The binder covered a largely hydrophobic surface of a DUF968 domain-containing protein from Enterobacteriaceae, running along the target's C-terminal helix and onto the loops beside it. Nothing was measured in a lab: every structure and every effect described here was computed.

Target sequence: KTVVSIAVDPESPESFMRRPKRCRWVNEKYTRWVKTQPCACCGKPADDPHHLIGHGQGGMGTKSHDIFTLPLCREHHNELHADPLAFEKKYGSQIELIFRFLDHAFATGVLG

Starting binder, a 77-residue miniprotein: EEEEEEEDEEEFDSDEQAQMDIAADALMMLSKYKANKGVGKGRVKRRIRRFLRKAERKGFNKYLIAILKRILKIIDQ

Predicted starting complex, target first:
């Protein structure tokens, strides 16, 4: 149950799932794979997967679908947390980077 | 712009939030489709096609459009 490609949060069954936009996508297998990928900014080994921050997270309650993660090295991970707006001006929005990364994940067969 | 006040009337989201919602919904639908061994194929395809039409009409991110197309292809296999 904890090892599913895409899973609804198992500790909040019907009450959480009744709000599709709030259903959290949880996939430890995917995030483990993300951790093996090179930094999206520079190609150096990634640190822990970075979950999307900002971008409408304020009112959502559960902000982290595991699909909204990026591999970032420690340097770029820290840069993003220090000043997300400056980071996004320099490297592109987190969301654009995430969609590009998701496209990569499909191309390799990890998703699909 | 003021994402929360306008969002209450038409959702809390801008085009950016709509793109994130589409991606999350599409991937969750694909995962459930595969977990259920292809049950609901027609319903899933219709929903993904609707997402794709909206994304193309609004000029959403090209990688989002690409992953929606990949999902349709996977479902058709």
């Amino acid at each position: 149950k904890t090892v599913v490609s895409i899973a609804v949060d198992p500790e909040s069954p019907e009450s959480f799932m009744r709000r599709p936009k709030r259903c959290r996508w949880v996939n430890e297998k995917y995030t483990r794979w993300v951790k093996t990928q090179p930094c999206a900014c520079c190609g150096k080994p990634a640190d822990d997967p970075h979950h999307l921050i900002g971008h409408g997270q304020g009112g959502m309650g559960t902000k982290s679908h595991d699909i909204f993660t990026l591999p970032l090295c420690r340097e770029h991970h820290n840069e993003l947390h220090a000043d997300p707006l400056a980071f996004e001006k320099k490297y592109g929005s987190q969301i654009e980077l995430i969609f590009r990364f998701l496209d990569h994940a499909f191309a390799t067969g990890v998703l699909g | 712009e003021e994402e929360e006040e306008e969002e209450d009337e038409e959702e809390f989201d801008s085009d950016e939030q709509a793109q994130m919602d589409i991606a999350a919904d599409a991937l969750m639908m694909l995962s459930k489709y595969k977990a259920n061994k292809g049950v609901g194929k027609g319903r899933v395809k219709r929903r993904i096609r609707r997402f794709l039409r909206k994304a193309e009409r609004k000029g959403f991110n090209k990688y989002l459009i690409a992953i929606l197309k990949r999902i349709l292809k996977i479902i058709d296999q």

The binder met this surface with its second and fourth helices. These lay against target I95, F99 and F106, with charged R100 and D103 alongside, and the second helix also reached loop residues such as target W25, H55 and F68. Each mutant was made from the baseline, the best design up to that point, and compared with it.

## Mutant 1: Position 16 and a serine

With E16D and S31A, predicted affinity held steady. The shorter binder D16 kept the hydrogen bond to target H55 and the packing against I95, though it no longer packed on the histidine. Binder A31 picked up a contact with target A7. The starting design remained the baseline.

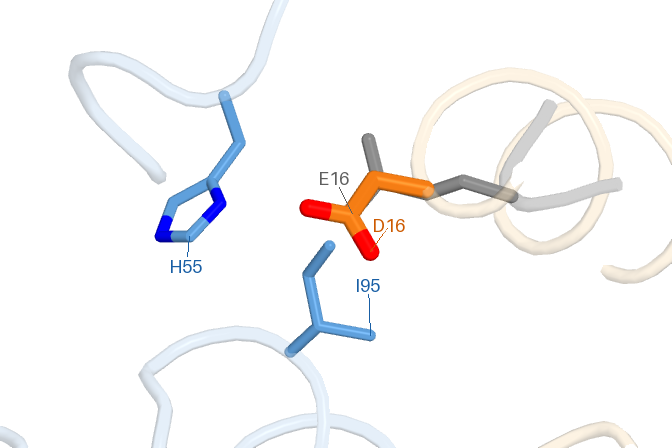
E16D beside target H55 and I95, with the old side chain in gray, the new one in orange and target residues in blue. These views use one predicted model apiece and draw its polar contacts as dashes; a bond that most other predictions lack is treated as absent in the text.

## Mutant 2: Facing target F99

A23K and Y63L were predicted to diminish binding sharply, and no reliable complex emerged. Binder A23 had sat against target F68 and F99, while binder Y63 had covered target F99, R100 and D103. A long, charged lysine probably fitted poorly between aromatic rings, though losing the tyrosine may also have mattered.

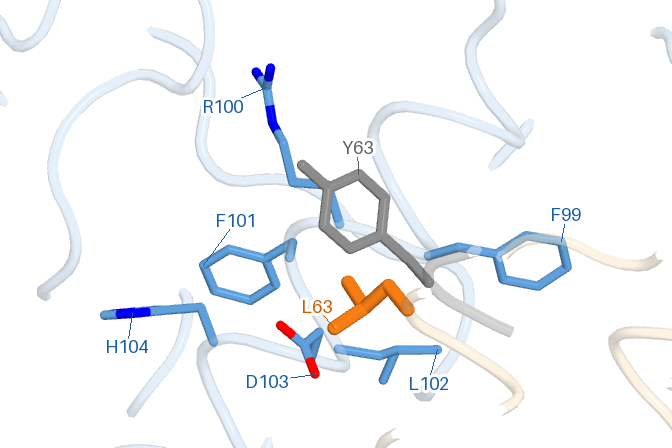
Y63L laid onto the baseline pose, near target F99, R100 and D103.

## Mutant 3: Along both contact helices

Predicted affinity fell with L27G, M28I, Y63R and A66L. Glycine gave up most of binder L27's packing on target I67 and F106, and binder I28 kept target W25 but lost C23. Binder R63 formed a salt bridge with target D103, yet also brought positive charge close to R100. Lost packing and repulsion could both have contributed as the pose shifted.

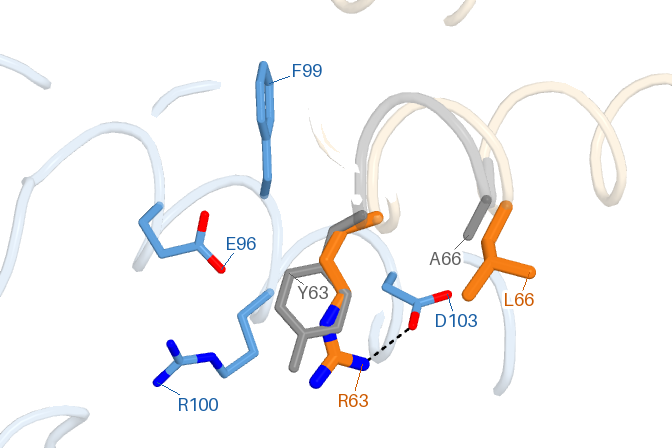
Y63R and A66L with target E96, F99, R100 and D103.

## Mutant 4: Aliphatic swaps

L64V and I74L lowered predicted affinity. Binder V64 still touched target F99, but binder L74 kept only F106 and lost the terminal G112. Binder L30 and N61 also let go of target F106 and F99, respectively. Both substitutions preserved hydrophobicity, so side-chain shape seemed to matter here.

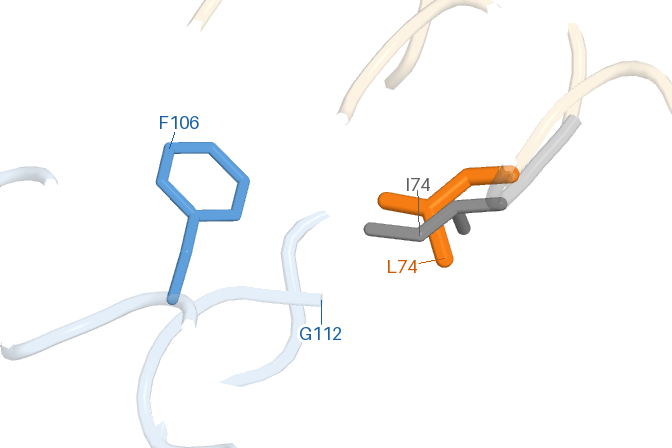
I74L beside target F106 and G112.

## Mutant 5: Polar positions

D21N, D25N, S31Q and A66R left predicted binding about the same. Neither binder aspartate had a steady partner to lose. Binder Q31 made a hydrogen bond to target W25, and binder R66 formed a salt bridge with target D103, while binder M28 lost target C23. Extra polar contacts brought no net gain, perhaps because water competes well for them.

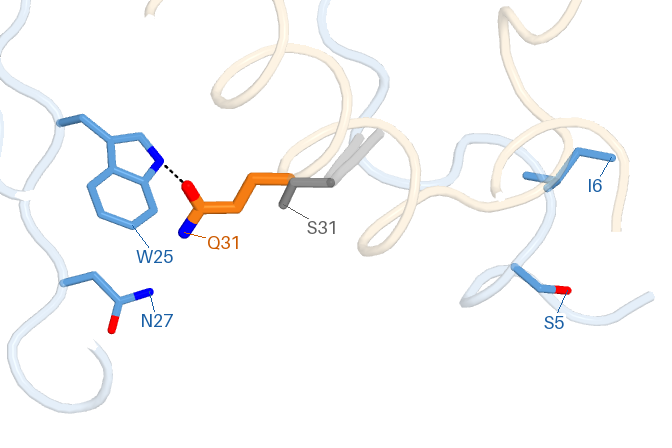
S31Q among target S5, I6, W25 and N27.

## Mutant 6: Positions 20 and 31

Pairing M20L with S31Q made little difference to predicted affinity. Binder L20 added target L52 and Q57 to the methionine's contacts with F68 and I95, and binder Q31 again bonded to target W25. The pose shifted, however, and binder M28 slipped off target C23, possibly offsetting the gains.

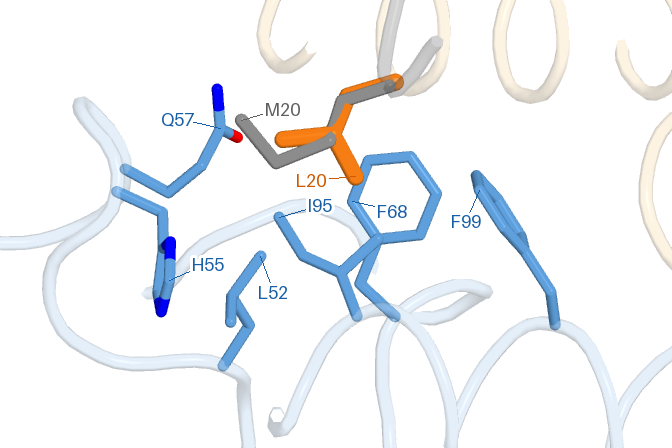
M20L with target L52, H55, Q57, F68, I95 and F99.

## Mutant 7: Mostly the fourth helix

Predicted affinity dropped steeply with F12Y, L64H, R70P and I74V, and the complex could not be modelled with confidence. Binder R70 had paired with target D103 and packed on F106 and A107. Proline cannot make that salt bridge and tends to break helices, making it a likely culprit. The mutant also put polar histidine where binder L64 had met target F99.

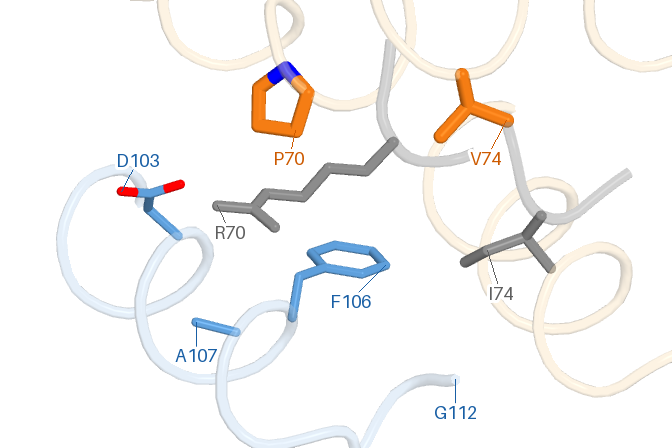
R70P and I74V near target D103, F106, A107 and G112.

## Mutant 8: The first two helices

F12M, Q19L, A23D and M28S were predicted to diminish binding greatly, again leaving no dependable pose. Aspartate would place a charge where binder A23 met target F68 and F99, and serine offers little to replace binder M28's packing on target C23 and W25. Either could explain the result.

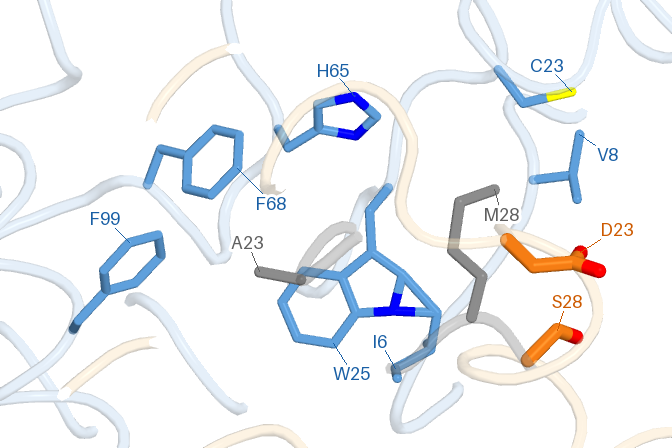
M28S and A23D laid onto the baseline pose, with target C23, W25, F68 and F99 among the residues drawn.

## Mutant 9: The middle of the second helix

D21N, A24L, L27A and M28F were predicted to boost binding, and this mutant became the baseline. Binder A24 had touched only target H65, whereas leucine reached R22, W25, H65 and I67. The smaller binder A27 traded target I67 and F106 for W25, which binder F28 only grazed.

In the shifted pose, binder N21 packed on target R22, binder D25 formed a salt bridge with it, and binder N61 made a hydrogen bond to target E96. Moving bulk from binder position 27 to 24 plausibly seated the helix better against the target's loops, although no substitution was tested alone.

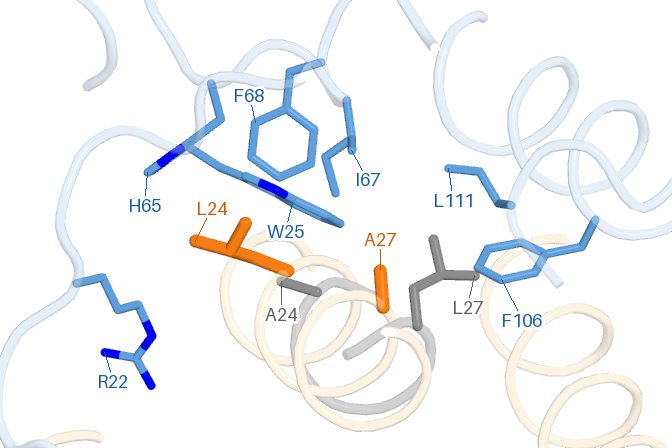
A24L and L27A with target R22, W25, H65, I67 and F106.

## Mutant 10: Around target W25

Predicted affinity barely moved with A27V and F28Y. Binder V27 added target I67, while binder Y28 packed on target V8 and W25 and made hydrogen bonds to the backbone of C23 and W25. The contacts do not explain why this richer network brought no benefit. Mutant 9 stayed the baseline.

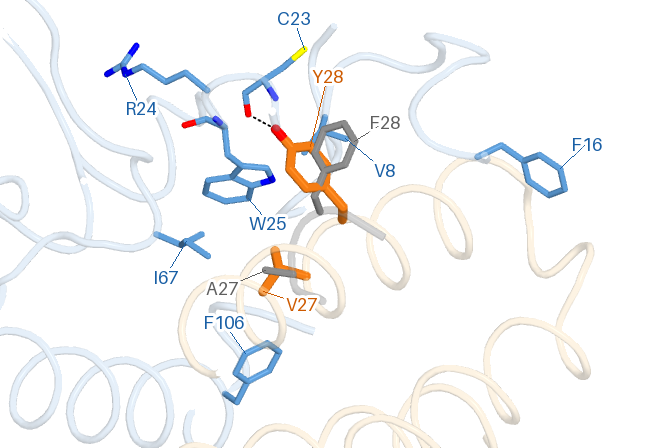
F28Y and A27V with target V8, C23, W25 and I67.

## Mutant 11: The periphery

E11L, K34R, N36K and V39I were predicted to diminish binding. Binder R34 kept the lysine's hydrogen bond to the backbone of target G112, and the other positions had no steady contacts before or after. The cost may have been indirect: the pose shifted, separating binder M20 from target H55 and binder A27 from target W25.

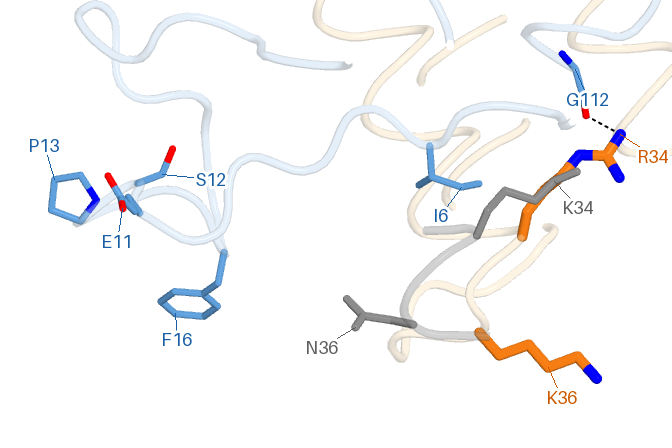
K34R and N36K with target residues including F16 and G112.

## Mutant 12: Methionine and tryptophan

With E16M and Y63W, predicted affinity fell. Binder M16 packed on target H55 and I95 but lost the hydrogen bond that both glutamate and aspartate had made. Binder W63 kept target F99, R100 and D103 but not E96, and binder N61 also lost its bond to that glutamate. These missing polar interactions may account for the decline.

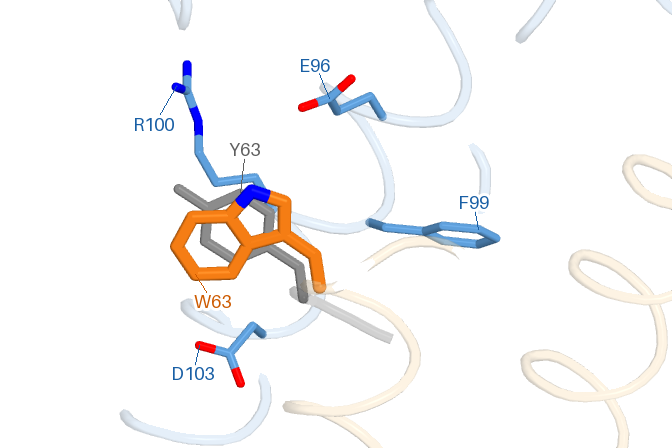
Y63W beside target E96, F99, R100 and D103.

## Mutant 13: Neighbors at 19 and 20

Predicted affinity rose with Q19M and M20L, making this the new baseline. Binder M19 packed on target F99 as glutamine had, but with a nonpolar side chain better suited to the ring. Binder L20 exchanged target H55 for L52 while keeping Q57, F68 and I95, and binder A23 regained contact with target F68 and F99.

M20L had brought no net gain in mutant 6, so the benefit may have come from Q19M, the pairing or the changed background.

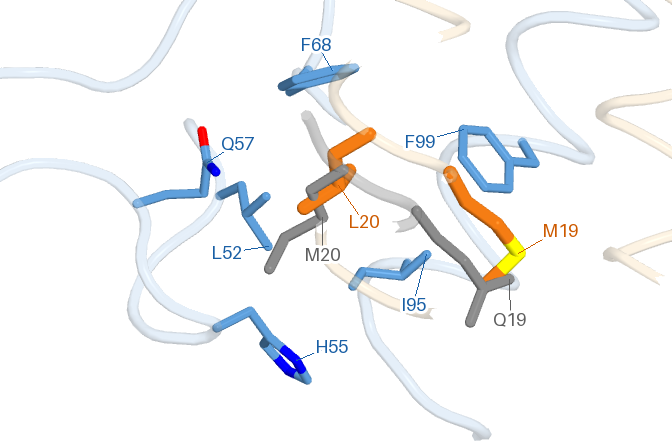
M20L and Q19M with target L52, Q57, F68, I95 and F99.

## Mutant 14: Charges and a ring

E10L, F28L, K32R and R70E caused a large fall in predicted affinity. In the baseline, binder E10 paired with target R22 and binder R70 with target D103. Both salt bridges vanished, and glutamate at binder position 70 was presumably unwelcome near an aspartate. Binder L28 also lost target C23, and binder I74 came away from target F106 and G112.

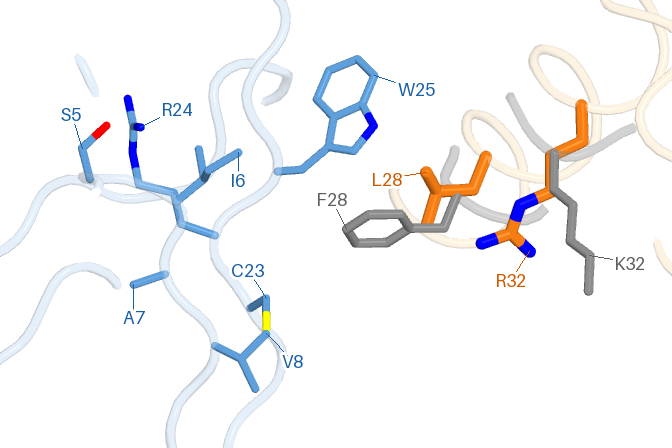
F28L and K32R near target C23, R24 and W25.

## Mutant 15: Glycine and histidine

F12G and R70H left predicted binding essentially unchanged, and mutant 13 remained the baseline. Binder F12 had no steady contact to lose. Binder H70 replaced the salt bridge to target D103 with a hydrogen bond and still packed on F106 and A107, suggesting that a polar partner with some bulk was enough.

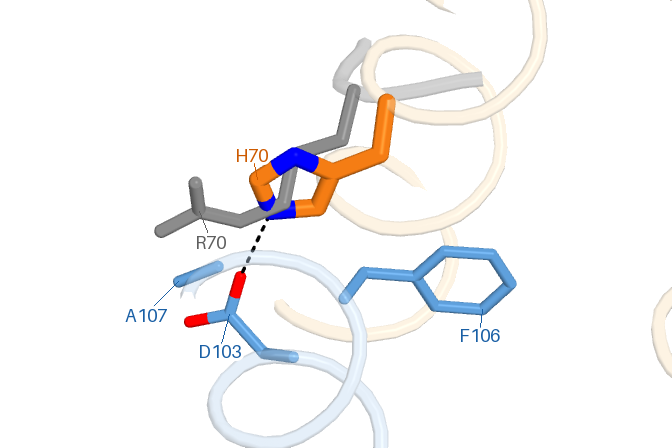
R70H with target D103, F106 and A107.

## Mutant 16: Two acidic residues

E11A and D25N were predicted to diminish binding. Binder position 11 had no steady partner, but binder D25 had been paired with target R22. Asparagine lost that salt bridge, and binder N21 and L24 left the arginine too. D25N had been tolerated in mutant 5, before the bridge existed, so the charge's value probably depended on the pose.

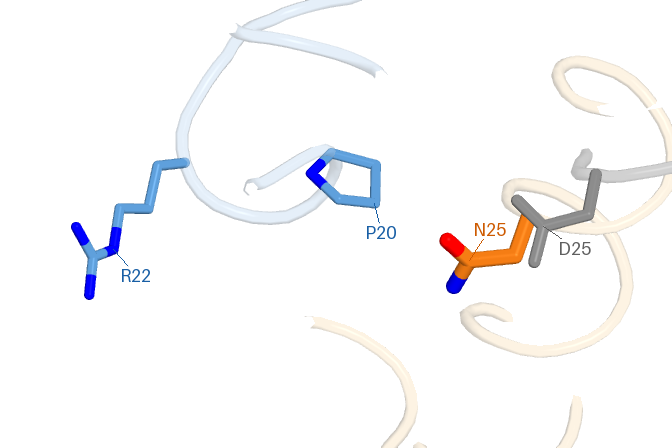
D25N near target P20 and R22.

## Mutant 17: Positions 10 and 30

Predicted affinity plunged with E10R and L30S. Reversing the charge at binder position 10 removed the salt bridge to target R22, and serine only brushed target F106, where leucine had packed. Binder K34 also lost its hydrogen bond to target G112. With widely separated contacts gone, neither substitution could take the blame alone.

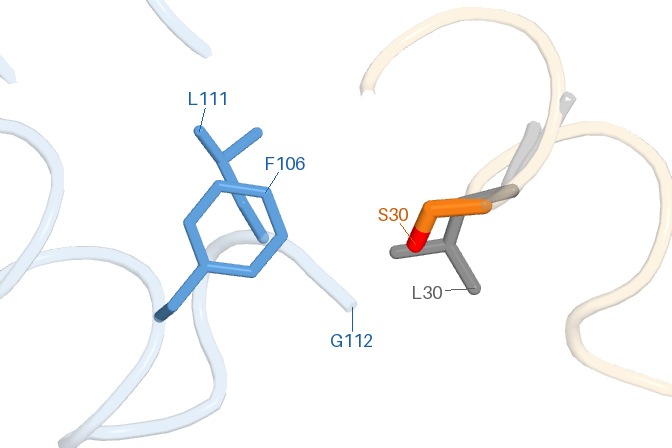
L30S beside target F106, L111 and G112.

## Mutant 18: Changes in size and charge

E10K, A23F, D25E and L30V were predicted to diminish binding severely. Binder F23 touched target I67, F68, F99, L102 and F106, but the pose shifted. Both salt bridges to target R22 disappeared, even though binder E25 kept its charge, and binder V30 lost target F106. The added ring may have wedged the helix out of position.

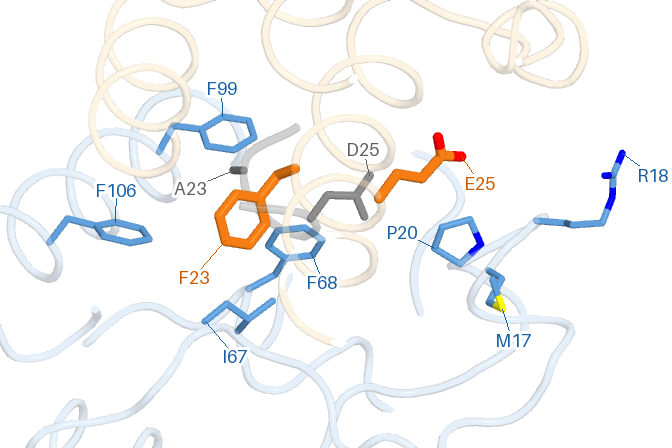
A23F and D25E with target residues including I67, F68, F99 and F106.

## Mutant 19: Aromatic side chains

L20F, F28W, K32F and N61W lowered predicted affinity by a wide margin. Each ring found partners: binder F20 added target H55 and F99, binder W28 reached target R19 and P20, binder F32 met target F16, and binder W61 added target I95 and E96. Yet binder N21, L24 and D25 all lost target R22, suggesting that the bulk displaced a better arrangement.

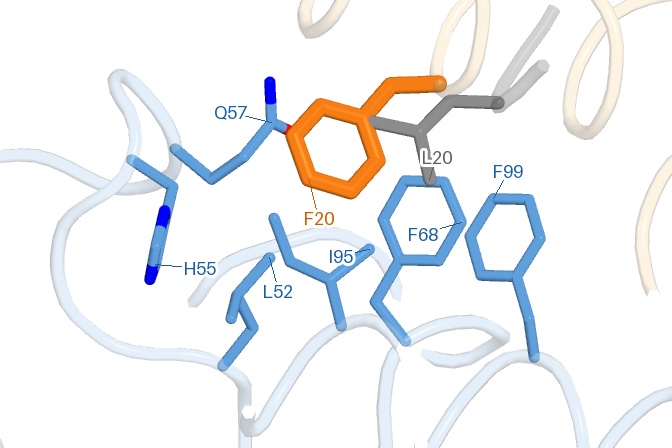
L20F with target L52, H55, Q57, F68, I95 and F99.

## The resulting design

Mutant 13 was the best overall, carrying Q19M, M20L, D21N, A24L, L27A and M28F. Its interface was modelled with confidence, and its predicted affinity was far above that of the start.

Final binder: EEEEEEEDEEEFDSDEQAMLNIALDAAFMLSKYKANKGVGKGRVKRRIRRFLRKAERKGFNKYLIAILKRILKIIDQ

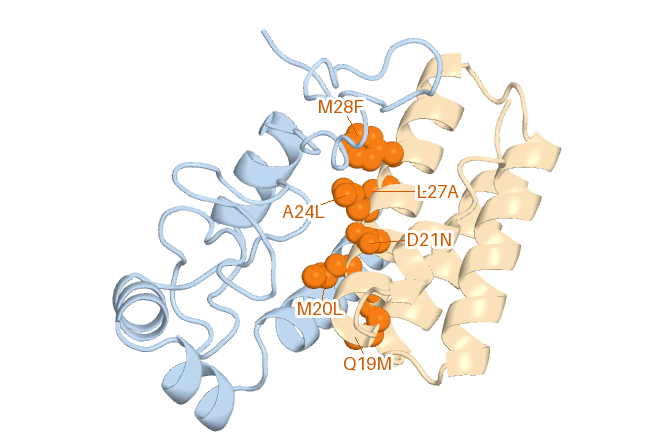
The final complex, with the target in pale blue, the binder in pale orange and the side chains that differ from the start as orange spheres.

## What this target wants

The predictions favored a snug hydrophobic core, though substitutions always came in groups and single-position preferences remain inferences. Binder M19, L20 and a small A23 fitted the patch formed by target F68, I95 and F99, with binder Y63 and L64 also covering F99. Binder L30, I67, I71 and I74 surrounded target F106. Around target W25, the favored combination was leucine at binder position 24, alanine or valine at 27, and phenylalanine or tyrosine at 28.

At the rim, the predictions favored binder E10 and D25 facing target R22, glutamate or aspartate at binder position 16 for target H55, and arginine or histidine at binder position 70 for target D103.

They argued against charge or bulk at binder position 23, proline or an acid at 70, shrinking L30, replacing Y63 or I74, and piling on large aromatics. Additional contacts did not raise predicted affinity when they came at the expense of the hold on target R22.